Q: The target is the enamine deaminase RidA from Alphaproteobacteria: METREINPWNWQDGFGFAHGREVTEASRILTLSGQCATNASGAPQHPGDMAAQLSLAVANLGEVLKQAGMTYANVQGIRIFTTDMDATLENWGSLIGPFVAVGHRPASTLVGTTRLFSPDLMVEIEATACA

The starting binder is a nanobody: QVQLVETGGGLVQPGGSLRLSCTASGFIFGEKNMNWVRQAPGKGLEWLSGIGNNVDLTYYADSVKGRFTISRDNAKNTLYLQMNSLQPDDTAVYFCAKLIVFGGRIIERPERNIWGQGTQVTVSS

Structure prediction before any mutation:
């Protein structure tokens, strides 16, 4: 498998995402369900705490990746759904940190939403990965 | 009480260097993106540089790229700006701030933004 970033512009520097990611000759594709700040029983955690919710949501992505024999470096794209855009941007490093730590910039979409499955949940992160 | 306090300003000759420090209190510093902004006499605010919270993700305005370096020490709740090759046009009040910045532009959220009081930098022979 070979991958490359496609960046026609550079304004995304400092946000840790790529405008596009190309994948060639992938043998496996993993589609991850959107992950929220839930524990192993599905109960919402950290109500009102966006930094903690971002950290737990991306850690939950990490657990799915681990069971598939993948890392954050295999994630080609993410979609982030938030009920509080300002809080998400203020705490952005809590979300993007694991990707930066492995030197990887996924393609990304960040959008606001009215609510998530539970009123206690503030952010949800969907991902696609390849190996 | 939420507070940002800048230090390290002063008078410097053209071509000289200064290191600014900003100590944070009253919020979880290590979880927040942090920024430096300046205001020259009679001018508007100019965003200079930002640094991501739990990572060394840094970015710079074109006017200071290559001359200024932002860094942070989360254990000390301190933000830094190393300023090299200073010129008279760098004369300004320099602010440490918690801001939302997108595409090098400050997104105005006065009720969420935290500003320091500023430190004066004067570049003069």

Where do they meet?

A: Mainly along the target's helical stretch from Asp86 to Val100, and a loop around its Trp11, Gly14 and Phe15. The site offers acidic side chains, aromatic rings and glycines that leave backbone accessible. Numbering runs sequentially along each chain, not by an antibody scheme. All structures and binding outcomes here are computed, not measured.

Q: Call the best design so far the template. Does the first round, changing the binder's Lys32 to Tyr and Arg112 to Asn, sacrifice binding strength?

A: Yes, predicted strength falls sharply. In the template, Lys32 hydrogen-bonds to target Asn91, while Arg112 rests against target Asp86 and forms a salt bridge with target Glu90. The variant cannot be placed reliably. Removing two positive charges near an acidic patch is a plausible cause, but neither edit is isolated.

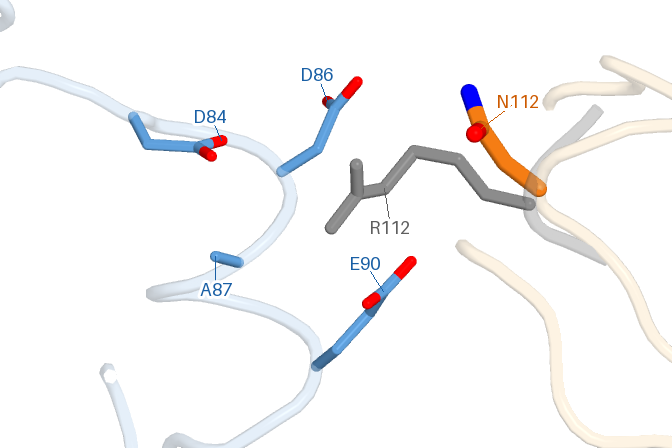
Arg112 to Asn, overlaid on the template's pose near target Asp84, Asp86, Ala87 and Glu90, with the old side chain gray, the new one orange and target residues blue. Dashes in these pictures mark polar contacts in a single prediction; only those that persist from model to model count as bonds in the text.

Q: Does Tyr59 to Val lose or gain affinity?

A: Neither: predicted affinity is about the same, and the template stays. Both side chains lie against target Gly14, suggesting that this CDR2 contact needs no aromatic ring.

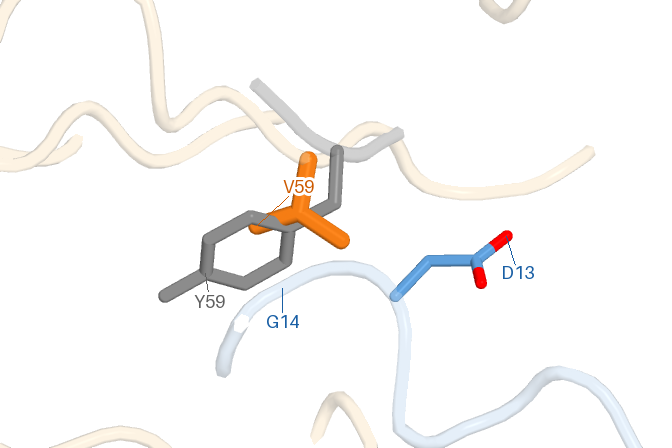
Tyr59 to Val beside target Asp13 and Gly14.

Q: Is the variant with Glu31 to Tyr and Lys98 to Met worse at binding than the template?

A: Yes, it is predicted to be far worse, with no dependable binding position. Binder Glu31 touches target Ala51 and sits near the like-charged target Asp49, while binder Lys98 pairs with target Glu90. Losing that salt bridge may outweigh any relief from repulsion, though the tyrosine could also contribute.

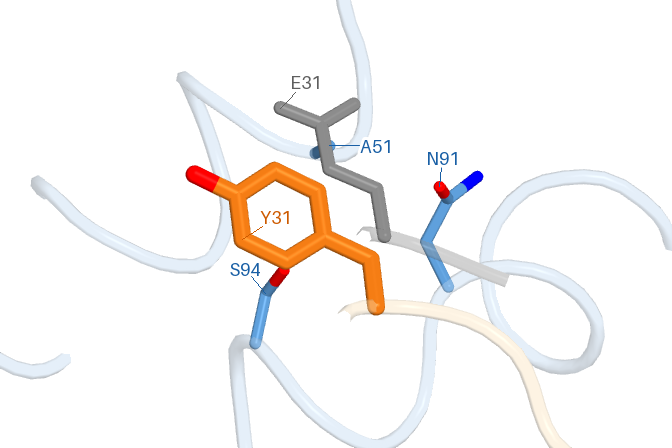
Glu31 to Tyr with target Ala51, Asn91 and Ser94.

Q: Does Phe29 to Ile sacrifice binding strength?

A: No, predicted strength improves, and Ile29 enters the template. Neither side chain at this CDR1 position steadily touches the target, so the effect is probably indirect. Binder Glu31 leaves target Asp49 and Ala51, perhaps easing repulsion. Binder Asn53 gains a hydrogen bond to the target's Trp92 backbone, while binder Asn33 loses its backbone-to-backbone bond with target Glu90.

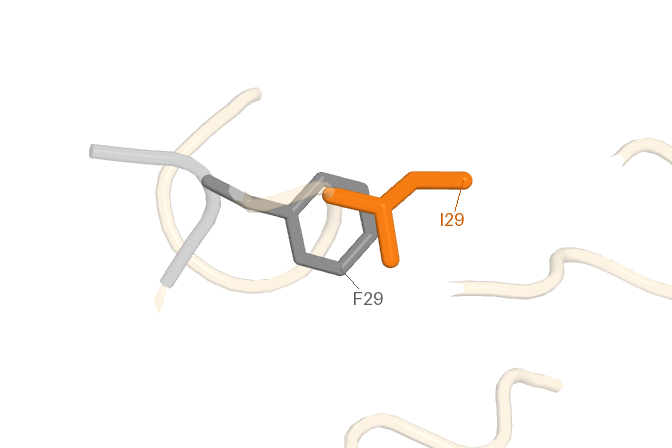
Phe29 to Ile, with no target residue near enough to draw.

Q: With Gly52 to Leu and Arg105 to Glu, is affinity lost or gained?

A: Predicted affinity is gained, and both edits carry forward. Leu52 reaches target Gly93, where glycine makes no steady contact, plausibly filling a gap over the helix. Binder position 105 makes no lasting contact either way. Binder Asn33 now presses on target Glu90 and binder Asn54 bonds to target Ser94, although the bond to target Trp92 disappears. This round alone cannot divide the credit.

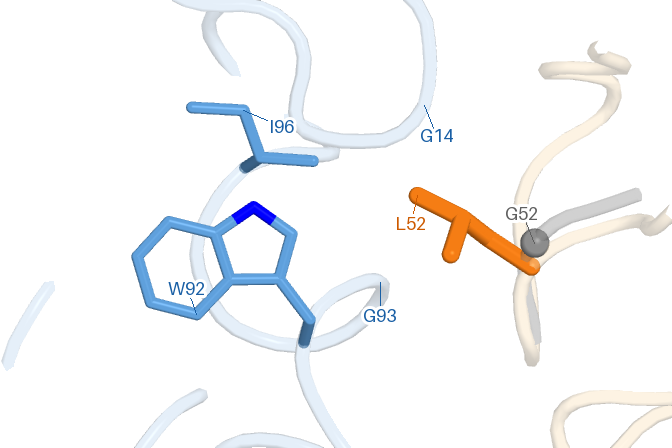
Gly52 to Leu among target Gly14, Trp92, Gly93 and Ile96.

Q: Do Asn53 to Thr and Asn54 to Ser make a worse binder than this template?

A: Yes, it is computed to be worse. Both asparagines hydrogen-bond to target Ser94, and Asn53 also bonds to the target's Gly93 backbone. Thr53 only grazes target Glu90 and Gly93, and Ser54 rests on that glycine without a bond. Binder Asn33, Leu52 and Val55 lose packing too. The shorter side chains may lack the necessary reach.

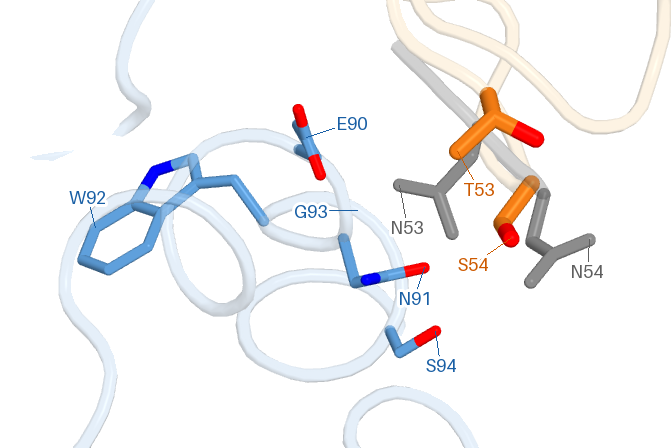
Asn53 to Thr and Asn54 to Ser along target Glu90 through Ser94.

Q: Do Tyr59 to Gly and Arg109 to Gly cost binding strength?

A: Yes, a great deal in the prediction. Tyr59 covers target Asp13 and Gly14, whereas glycine scarcely reaches the latter. Removing Arg109 erases its packing and salt bridge with target Asp86. Either loss could matter, as could glycine's flexibility, and new contacts with target Trp92 and Phe15 do not compensate.

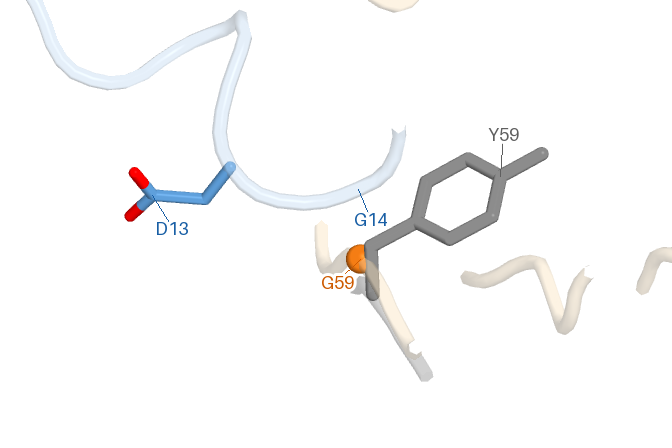
Tyr59 to Gly beside target Asp13 and Gly14.

Q: Does Asn33 to Asp gain or lose affinity?

A: It loses a large amount of predicted affinity. Asn33 hydrogen-bonds to the backbone of target Leu89 and Glu90. Aspartate keeps packing and a backbone-to-backbone bond with Glu90 but loses the Leu89 bond, and binder Leu57 slips off target Gly14. Although similar in shape, the new side chain cannot donate a hydrogen bond and brings negative charge beside a glutamate, which probably explains the drop.

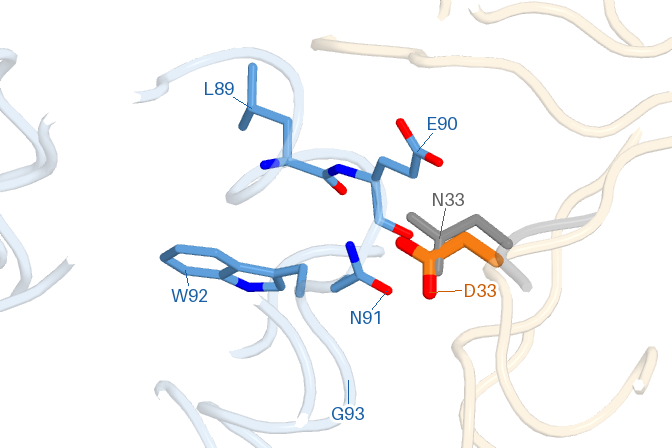
Asn33 to Asp beside target Leu89 through Gly93.

Q: Is binding worse with Leu52 to Met and Pro110 to Arg?

A: Yes, modelled binding is much worse. Met52 keeps the contact with target Gly93 and adds target Phe15 and Trp92, while neither residue at binder position 110 holds a contact. However, binder Asn33 loses its bond and packing with target Glu90, and binder Asn53 stops packing against target Gly93. Methionine may displace its neighbours, or losing proline may loosen CDR3.

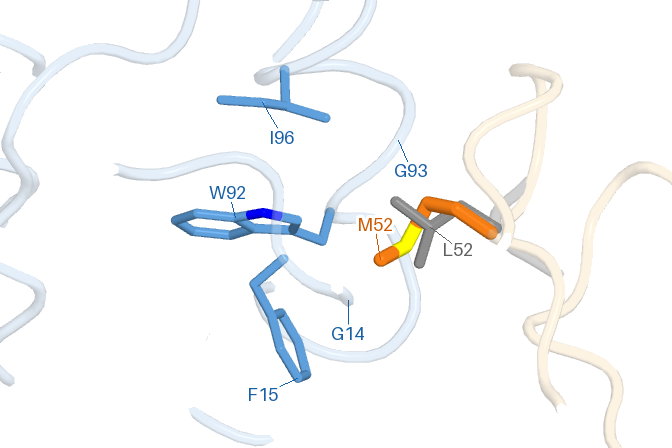
Leu52 to Met among target Gly14, Phe15, Trp92, Gly93 and Ile96.

Q: Do Asn33 to Thr and Arg109 to Pro sacrifice strength?

A: Yes, the predicted loss is large. Thr33 merely brushes target Leu89 and Glu90, without asparagine's hydrogen bonds, and Pro109 cannot replace the salt bridge to target Asp86. Binder Ile100 also leaves that aspartate, and binder Glu108 comes near the like-charged target Glu90. Either edit could be responsible.

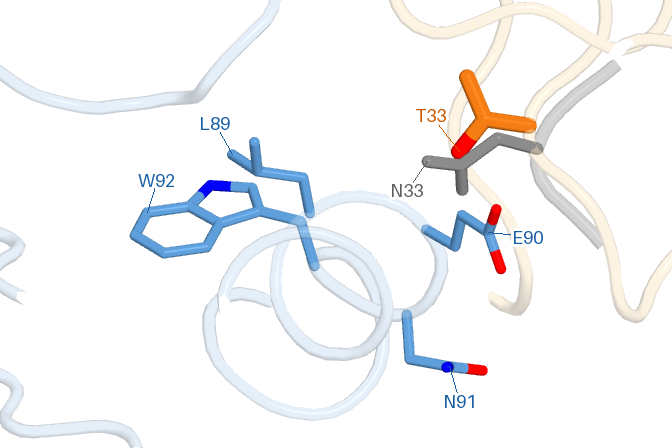
Asn33 to Thr beside target Leu89 through Trp92.

Q: Do Asn53 to Gln and Phe102 to Tyr lower or raise affinity?

A: Expected affinity hardly moves, so the template stays. Gln53 keeps asparagine's contacts with target Asn91, Gly93 and Ser94, and Tyr102 lies against target Trp11 and Phe15 as phenylalanine does. Retaining an amide and an aromatic ring seems sufficient, even though hydrogen bonds from binder Asn33 to target Glu90 and binder Asn54 to target Ser94 are lost.

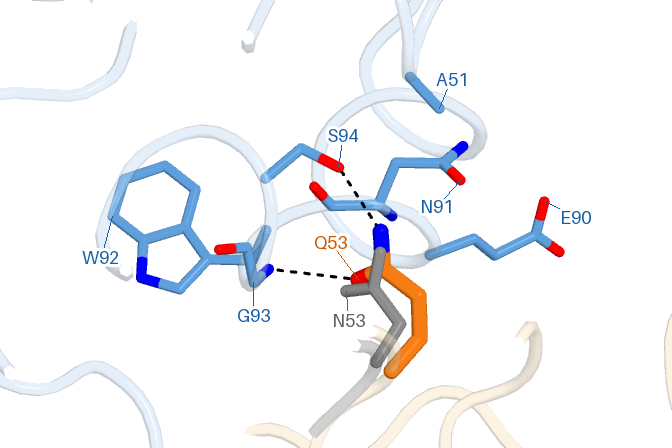
Asn53 to Gln with target Ala51 and Glu90 through Ser94.

Q: Is the variant with Val55 to Leu and Arg112 to Asn a worse binder?

A: Yes, far worse by prediction, and its placement is too uncertain to assign contacts. In the template, Val55 sits on target Gly97 and Arg112 pairs with target Glu90. Arg112 to Asn also appears in the first round's similar result, which casts suspicion on the missing salt bridge, although both rounds include another edit.

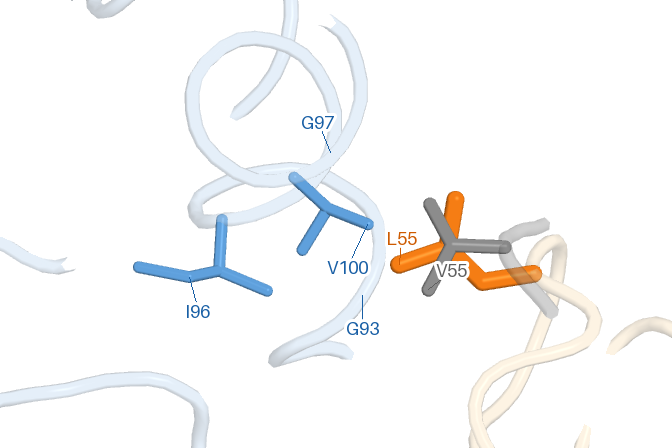
Val55 to Leu with target Gly93, Ile96, Gly97 and Val100.

Q: Does changing Leu52 back to Gly sacrifice strength?

A: Yes, computed strength drops steeply. Leucine's contact with target Gly93 vanishes, along with binder Asn54's bond to target Ser94, and contacts gained with target Trp92 and Phe15 do not make up for it. Since binder Glu105 remains, this isolates Leu52 as important in this template.

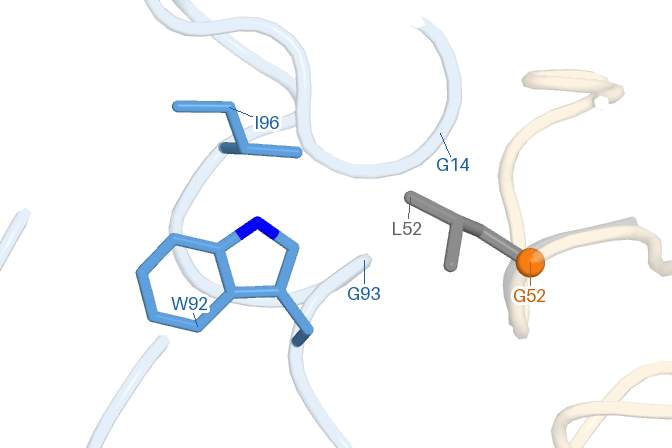
Leu52 to Gly among target Gly14, Trp92, Gly93 and Ile96.

Q: Does Asn53 to Gln alone lose or gain affinity?

A: Neither, in the prediction, and the template keeps Asn53. The longer amide again bonds to target Ser94 and the Gly93 backbone. The same bonds from binder Asn33 and Asn54 disappear as when Tyr102 accompanies it, so those appear dispensable here.

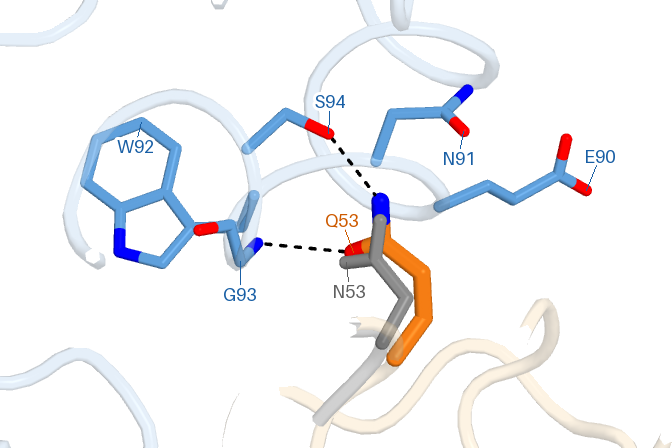
Asn53 to Gln along target Glu90 through Ser94.

Q: Is binding worse with Leu57 to Arg and Phe102 to Asp?

A: Yes, it is predicted to be far worse. Leu57 rests on target Gly14, whereas arginine only skims that loop and the target's Val100 and Arg105. Asp102 loses phenylalanine's contact with target Trp11 and hardly meets target Phe15. Binder Val55 also leaves target Gly97, though binder Leu52 gains packing. Charged groups probably suit these largely nonpolar contacts poorly, but their separate effects are unknown.

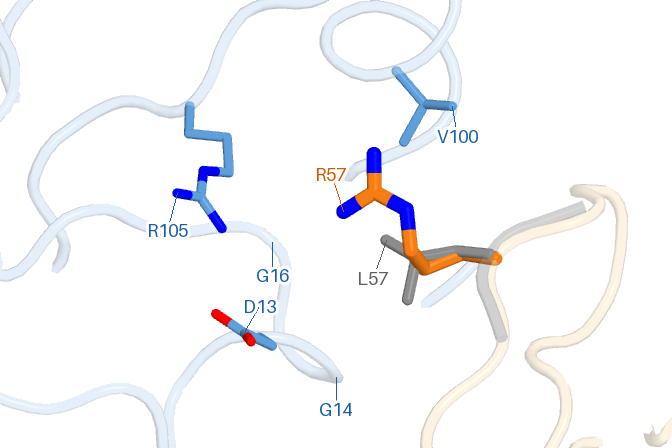
Leu57 to Arg near target Asp13, Gly14, Gly16, Val100 and Arg105.

Q: Which design is best overall?

A: The template carrying Phe29 to Ile, Gly52 to Leu and Arg105 to Glu. It is predicted to bind far better than the start, with moderate confidence in the modelled interface.

Its sequence is: QVQLVETGGGLVQPGGSLRLSCTASGFIIGEKNMNWVRQAPGKGLEWLSGILNNVDLTYYADSVKGRFTISRDNAKNTLYLQMNSLQPDDTAVYFCAKLIVFGGEIIERPERNIWGQGTQVTVSS

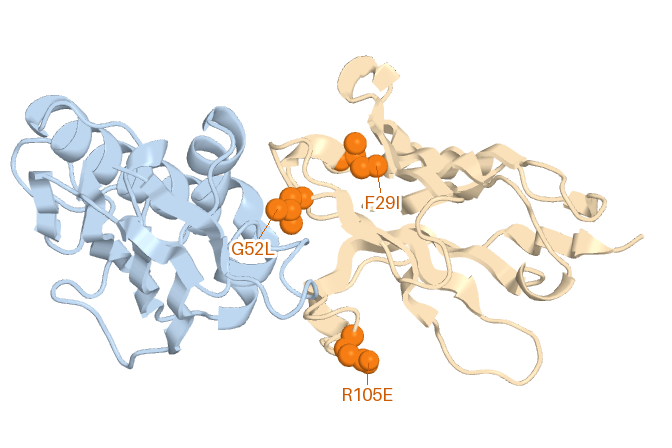
The final complex, with the target pale blue, the binder pale orange and side chains that differ from the start as orange spheres.

Q: What does this target want from a binder?

A: The predictions favor positive charges facing target Asp86 and Glu90, supplied by the binder's Lys98, Arg109 and Arg112, with Ile100 packing alongside. The evidence for those charges comes from paired edits. Single edits support a neutral hydrogen-bond donor at binder position 33, leucine at 52 over target Gly93, and isoleucine at binder position 29, away from direct contact.

Elsewhere on the binder, they favor an amide at 53, an aromatic ring at 102 against target Trp11 and Phe15, and nonpolar packing from 55, 57 and 59 over the target's glycines, with valine sufficient at 59. They argue against an acid at binder position 33 and, less directly, against removing those positive charges, shortening 53 and 54 together, or charging 57 and 102.